# Design review: a minibinder for a YbaK/EbsC family protein

The target is a YbaK/EbsC family protein from Phascolarctobacterium.

Target sequence: MIITETKVLALLAKHRINYVLREHQPIYTVAEGKALGLPNVEAAAKSLLVTDDKHAHFYLVVLPLDKRLDLQKLRAALSSRRLTMATAEELQKLLALTPGAVTPLALPCDEHKQVHTIIDEDLRDNTIALPLLCNTKTIWLSCHKLMKALQEMGHPISYLPL

Its site includes the strands Lys46–Leu49 and Leu83–Met85, the loop carrying Tyr28 and Thr29, the loop from Leu65 to Leu69, and another at Pro99 and Gly100. The binder is a helical protein of 94 residues.

Starting binder: GVDEELLDEFVEEQRPKFEKNYGVKGDEYKKEFRKVLFSIAKKKDKALEEGDKKKIKETEDDFINLLQIYFQGADPNLEEKLPEKLEEFKEIVN

Folding the sequences together gives this model.
């Protein structure tokens, strides 16, 4: 399935998920977001597509901007093989994404449910800010409501301390 | 201050990653990356002048996030290389 902004917003409406949406110039820092008057810029989360050394299992890891992803800790929590970053080709094939706009909002593109999404436990009960499929639109919404909706669609979702 | 020659060398070193991730648009993304990196570097320079350790940490986090944003997909060992890249950033802003 090809995911679009319209389809994402329709999904959120279907699941009764309230959100705030803002269009803006590219933002890479909290300070830039504040200077533009964006709400709750501290809620921003980053998403990293990770795979094992055989490229057999894929994990979309969602965590706060001020954390560094510890692949060794994640490997232990998942009881997985050695972990590495997924390739741009894999991002495109699984999620129809380019590296600059990785987001769990693209999970509906993963028709075979190959991507296991790992959410930092610290985000569970928070509003999070995510790219809306591009680096010039940001959406704020409830983390747990989004993840519950994706889980109800059949996507594997887990919360872990990251 | 910000050593713009080291900054430009750092950005040029990343050219293969821009080409791998963005193809024909690689130069456009590299130009945007340089602009953002310079902004982060200037903020770190100000934070160093003021002795603001929290702001220094924030700019270093911003640098790491910038690398993840632009280079996830291009470098399977990105996470392992982040400490080395952070040291290069510290040399750019001294």
């Amino acid at each position: 399935m090809i995911i679009t902004e319209t389809k994402v917003l329709a999904l959120l409406a279907k699941h009764r998920i309230n959100y705030v949406l803002r269009e803006h110039q590219p933002i890479y820092t909290v300070a830039e977001g504040k200077a533009l008057g964006l709400p709750n810029v501290e809620a921003a989360a980053k998403s990293l597509l990770v795979t094992d050394d055989k490229h057999a299992h894929f994990y979309l890891v969602v965590l706060p901007l001020d954390k560094r992803l510890d692949l060794q800790k994640l490997r232990a929590a998942l009881s997985s093989r050695r972990l590495t970053m997924a390739t741009a080709e894999e991002l495109q094939k699984l999620l129809a994404l380019t590296p600059g706009a990785v987001t769990p909002l693209a999970l509906p593109c993963d028709e075979h449910k190959q991507v296991h999404t790992i959410i930092d436990e610290d985000l569970r009960d928070n509003t999070i800010a995510l790219p809306l499929l591009c680096n010039t639109k940001t959406i704020w919404l409830s983390c747990h409501k989004l993840m519950k909706a994706l889980q109800e669609m059949g996507h594997p979702i887990s919360y872990l301390p990251l | 201050g910000v050593d713009e020659e080291l900054l430009d060398e750092f950005v040029e070193e990343q050219r293969p990653k821009f080409e791998k991730n963005y193809g024909v648009k690689g130069d456009e993304y590299k130009k945007e990356f340089r602009k953002v990196l310079f902004s982060i570097a200037k903020k770190k320079d100000k934070a160093l002048e003021e002795g603001d350790k929290k702001k220094i940490k924030e700019t270093e986090d911003d640098f790491i996030n910038l690398l993840q944003i632009y280079f996830q997909g291009a470098d399977p060992n990105l996470e392992e290389k982040l400490p080395e890249k952070l040291e290069e950033f510290k040399e750019i802003v001294n």

All structures and binding changes here are computed, and none is measured in the lab. Each trial mutates the best design so far, the incumbent, and is compared with it.

## Helices 2 and 4

Trial 1 changes binder Glu32 to Arg, in helix 2, and is predicted to strengthen binding. The glutamate only grazes target Tyr28, whereas the arginine hydrogen-bonds to the backbone of target Pro26 and forms a salt bridge with the target's own Glu32. Reversing the charge plausibly suits this acidic neighbor, although the pose also shifts, bringing binder Tyr22 and Tyr29 onto target Tyr28 and drawing Val36 off it. The variant becomes the incumbent.

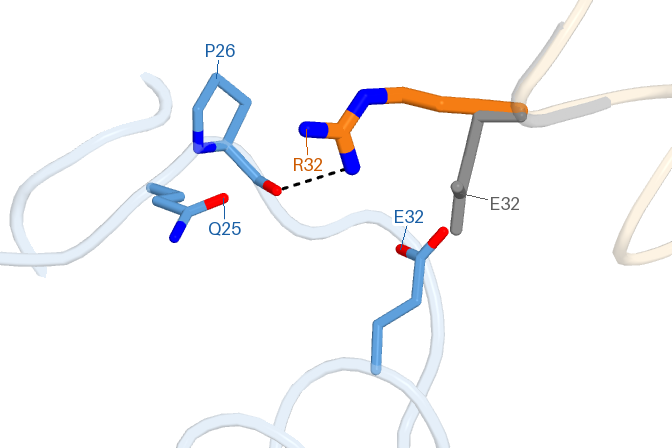
Glu32 to Arg, with the old binder laid onto the new pose, showing the old side chain in gray, the new in orange and target Gln25, Pro26 and Glu32 in blue. These views use one predicted model apiece and draw its polar contacts as dashes; some don't hold up in repeat predictions, and the text doesn't count them.

In trial 2, binder Glu79 to Val in helix 4 leaves predicted binding about the same. Valine keeps the packing against target Leu71 and adds Met85, a reasonable match to a nonpolar patch. The pose shifts, however, with gains and losses elsewhere that may cancel. The incumbent stays.

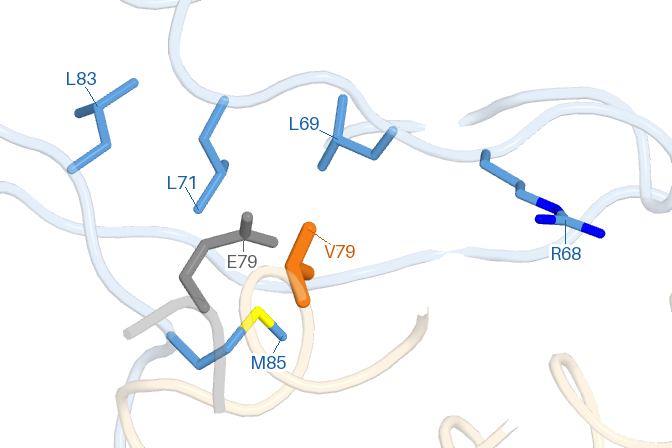
Glu79 to Val beside target Leu69, Leu71 and Met85.

## Helix 3 and the following loop

Trial 3, binder Gln68 to Ile in helix 3, is strongly disfavored by the calculation. In this incumbent the glutamine rests on target Leu48 and Leu69 and hydrogen-bonds to the Leu69 backbone. Isoleucine cannot make that bond, a possible reason why the variant has no reliable placement on the target.

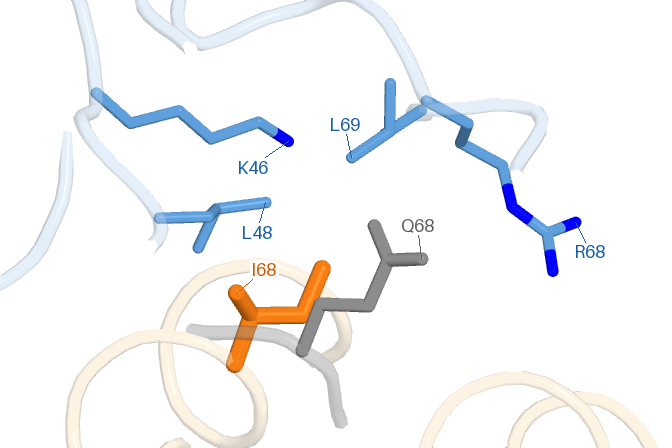
Gln68 to Ile with target Lys46, Leu48 and Leu69.

Trial 4 combines binder Tyr29 to Ile in helix 2 with Asp62 to Thr and Asn65 to Asp in helix 3. Predicted binding is much weaker, and the pose is uncertain. Beforehand, Tyr29 lies against target Tyr28 and hydrogen-bonds to Asn135, Asp62 hardly reaches target Asp66, and Asn65 hydrogen-bonds to target Lys46 and the Leu65 backbone. The trial cannot separate the mutations' effects.

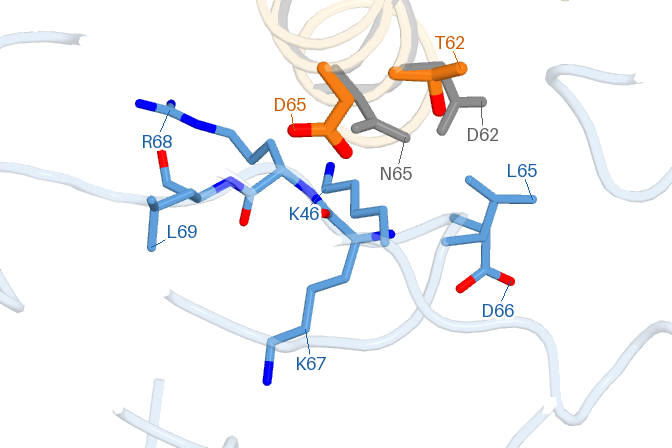
Asn65 to Asp and Asp62 to Thr, laid onto the earlier pose, near target Lys46, Leu65 and Asp66.

With binder Gly73 to Lys in the loop after helix 3, trial 5 is expected to be a far weaker binder. The glycine makes a backbone-to-backbone hydrogen bond with target Ala88, while the variant finds no dependable pose. So close an approach probably leaves little room for a long side chain.

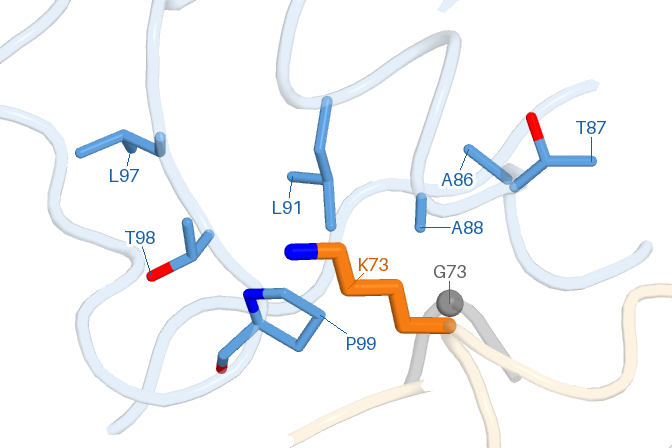
Gly73 to Lys, laid onto the earlier pose, near target Ala86, Ala88 and Leu91.

## Around target Arg68

Trial 6 changes binder Lys43 to Arg in helix 2, Ile64 to Val in helix 3 and Glu79 to Val. The calculation favors it, and all three are carried forward. Arg43 settles against target Ala31, where lysine has no lasting contact, while Val64 and Val79 keep their predecessors' packing on target Arg68 and Leu71. The pose shifts so that binder Arg32 and Val36 meet target Tyr28 in place of Tyr22 and Tyr29, and Ile40 meets target Thr29. No single mutation can be credited, and Val79 alone was neutral in trial 2.

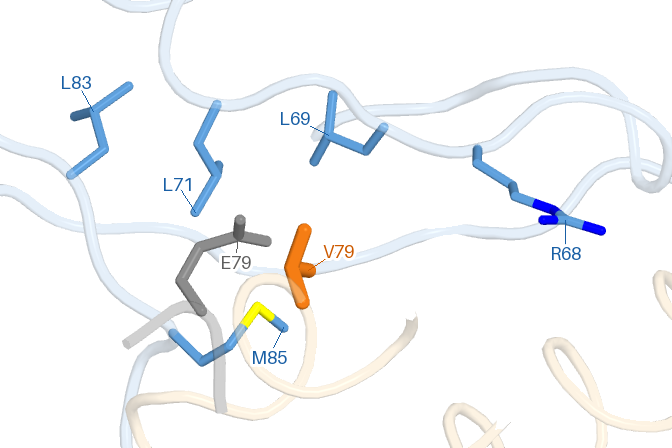
Glu79 to Val with target Leu69, Leu71 and Met85.

Binder Leu86 to Lys, in helix 4, is predicted to weaken binding in trial 7. The leucine only brushes target Arg68, and lysine puts a positive charge near it. Repulsion is a likely contributor.

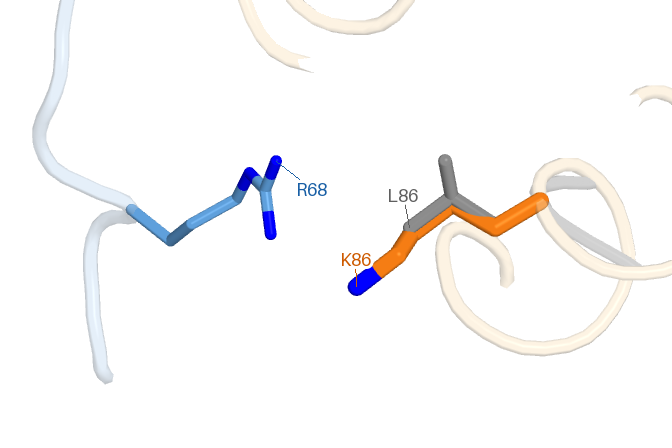
Leu86 to Lys near target Arg68.

Trial 8 tries binder Leu86 to Phe, and predicted binding is far weaker. The ring makes as little contact with target Arg68 as leucine does, but the salt bridge from binder Asp61 to that arginine disappears. Charge cannot explain both replacements, so leucine may matter for how the binder's own helices pack.

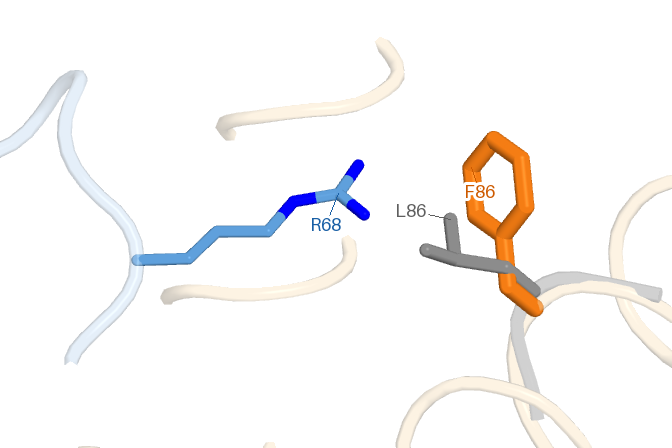
Leu86 to Phe near target Arg68.

In trial 9, binder Asp61 to Gln in helix 3 is disfavored by the calculation. Both residues lie against target Asp66, but glutamine replaces the salt bridge to Arg68 with a hydrogen bond. It also bonds to the target's Leu65 backbone, and new contacts appear at target Pro99 and Val102. These apparently do not make up for the lost charge pairing.

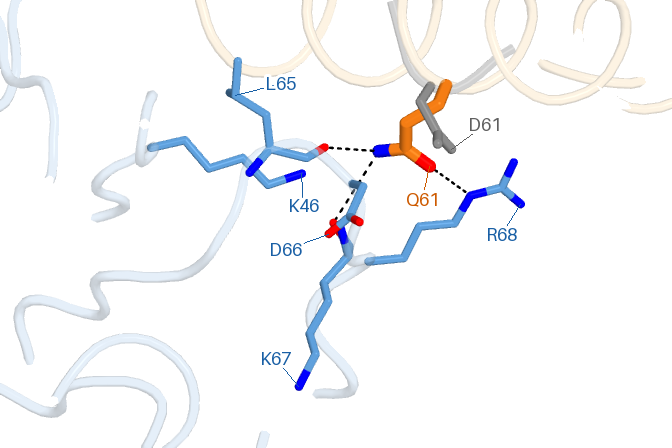
Asp61 to Gln with target Leu65, Asp66 and Arg68.

## Helices 1 to 3

Trial 10, binder Asn21 to Asp in helix 1, is expected to give a weaker binder. Either side chain sits against target Pro99, so the contacts do not explain the difference. A charge beside the nonpolar ring may be costly.

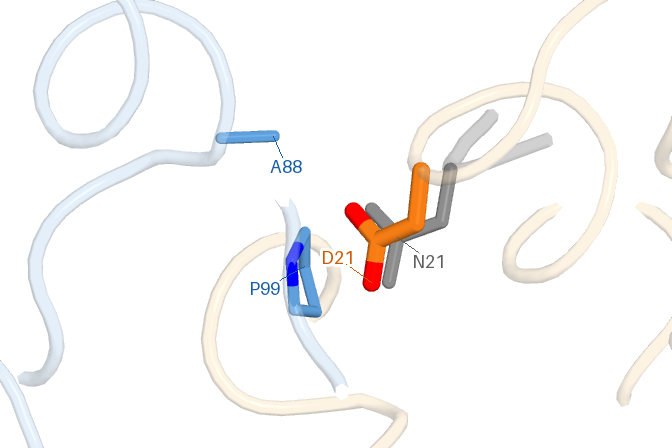
Asn21 to Asp near target Ala88 and Pro99.

Trial 11 returns to binder Gln68 to Ile, and predicted binding is stronger. Isoleucine gives up a hydrogen bond to target Lys46 but keeps the packing on Leu48, and binder Val79 gains contact with target Met85. Unlike in trial 3, the glutamine being replaced has no bond to the target's Leu69 backbone. The mutations and pose shift of trial 6 may thus let a hydrophobic side chain suit this spot. The variant becomes the incumbent.

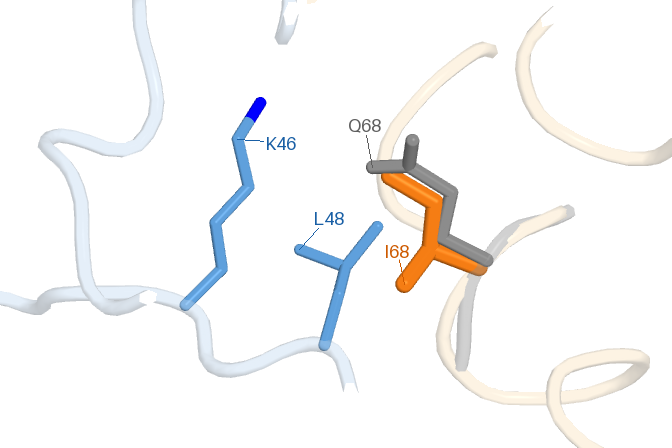
Gln68 to Ile with target Lys46 and Leu48.

In trial 12, binder Glu60 to Ile in helix 3 is predicted to weaken binding sharply. Neither residue does more than skim target Arg68, though binder Lys57 loses its hydrogen bond to the target's Asp66 backbone. Removing a negative charge near the arginine may matter, but the contacts hardly account for so large a change.

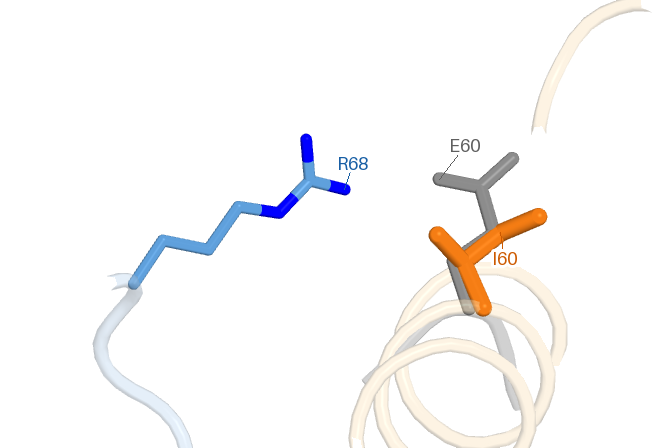
Glu60 to Ile near target Arg68.

Trial 13 makes binder Asn21 to Phe, Val36 to Tyr and Asp61 to Glu, a set the calculation strongly disfavors. The original residues meet target Pro99, Tyr28, and Asp66 and Arg68, respectively, and the variant cannot be placed with confidence. Every replacement is larger, so crowding is plausible, but the responsible position is unknown.

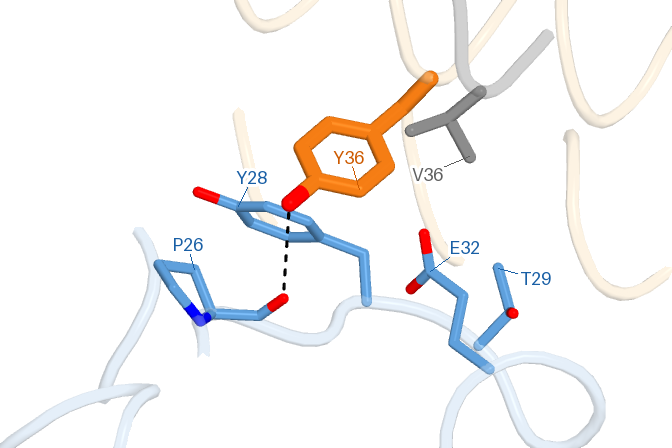
Val36 to Tyr with target Pro26, Tyr28 and Thr29.

Trial 14 tests binder Asn65 to Asp alone, and predicted binding is much weaker, with no trustworthy pose. Asparagine hydrogen-bonds to target Lys46 and the Leu65 backbone. Aspartate could pair with the lysine but cannot donate to a backbone carbonyl, which probably matters more. This mutation could by itself account for trial 4.

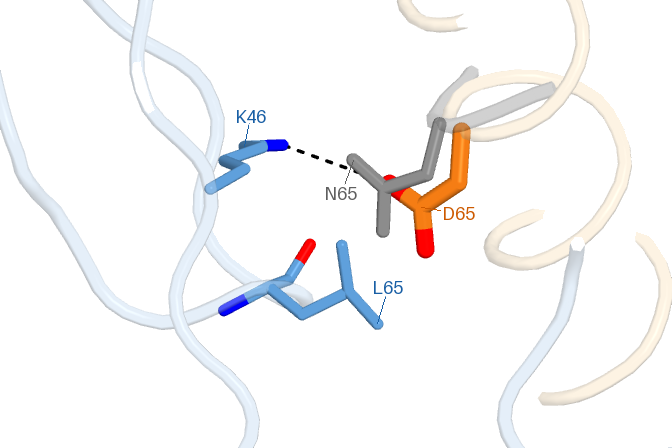
Asn65 to Asp with target Lys46 and Leu65.

## Around target Met85

Trial 15 combines binder Leu66 to Trp in helix 3, Pro76 to Leu in the following loop and Val79 to Asp. It is expected to be a much weaker binder and has no reliable pose. In the incumbent, Leu66 rests on target Tyr28, Pro76 makes backbone hydrogen bonds with target Thr84 and Met85, and Val79 contacts target Leu69, Leu71 and Met85. Extra bulk, a looser loop or charge on a nonpolar patch could each contribute.

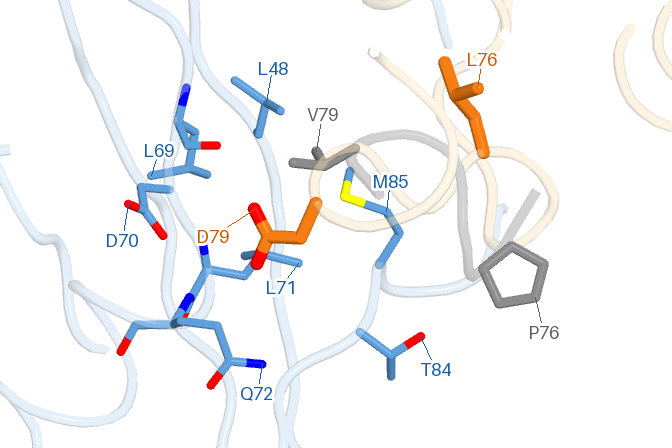
Val79 to Asp and Pro76 to Leu, laid onto the earlier pose, near target Leu71, Thr84 and Met85.

In trial 16, binder Asp75 to Pro in the same loop is predicted to weaken binding greatly, leaving the pose unresolved. The aspartate scarcely contacts target Met85, so lost packing is an unlikely cause. Proline may instead distort the backbone that binder Gly73 and Pro76 present to the target.

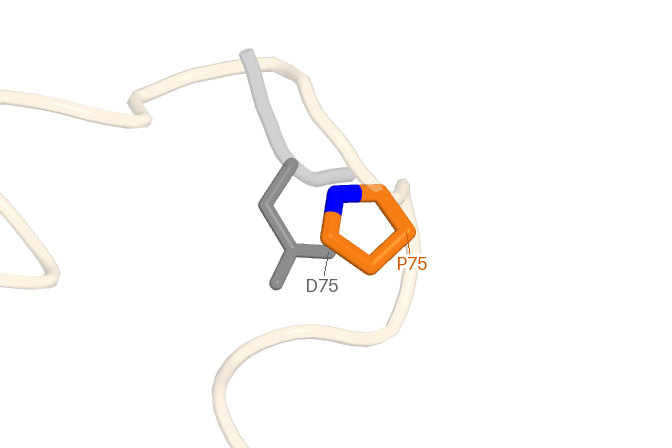
Asp75 to Pro, with no target residue close enough to draw.

## What the target wants

The best design is that of trial 11, carrying Glu32 to Arg, Lys43 to Arg, Ile64 to Val, Gln68 to Ile and Glu79 to Val. Its modelled interface is confident, and its predicted binding is far stronger than the starting design's.

Final binder: GVDEELLDEFVEEQRPKFEKNYGVKGDEYKKRFRKVLFSIAKRKDKALEEGDKKKIKETEDDFVNLLIIYFQGADPNLVEKLPEKLEEFKEIVN

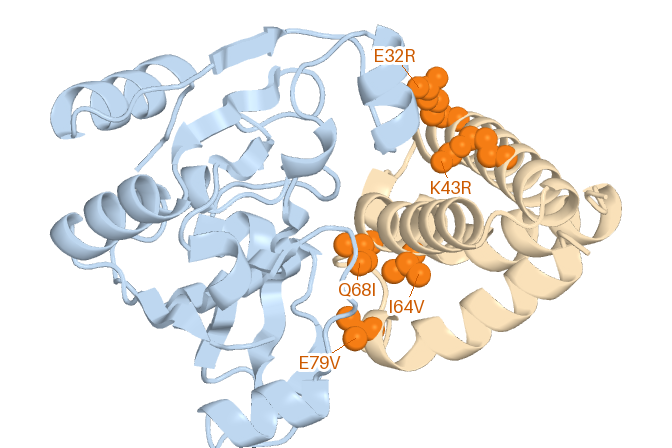
The final complex, with the target pale blue, the binder pale orange and the changed side chains as orange spheres.

The predictions favor nonpolar packing combined with well-placed polar groups. Binder Arg32, Val36, Leu66, Ile69 and Tyr70 surround target Tyr28. Arginine is preferred to glutamate at 32, although its salt bridge is absent from the final model. Binder Val79 covers target Leu69, Leu71 and Met85, and Ile68 suits target Leu48, but only in the background containing Arg43, Val64 and Val79.

For polar contacts, the predictions favor a neutral amide at binder position 65 and an acid at 61, opposite target Arg68. Binder Gln72 hydrogen-bonds to the backbone of target Ser47 and Leu49, while Gly73 and Pro76 hold the loop against the target's backbone at Ala88, Thr84 and Met85.

The calculations argue against a long side chain at binder position 73, proline at 75, aspartate at 21 or 65, and positive charge near target Arg68. They also favor keeping binder Glu60 and Leu86, even though these make little direct contact with the target.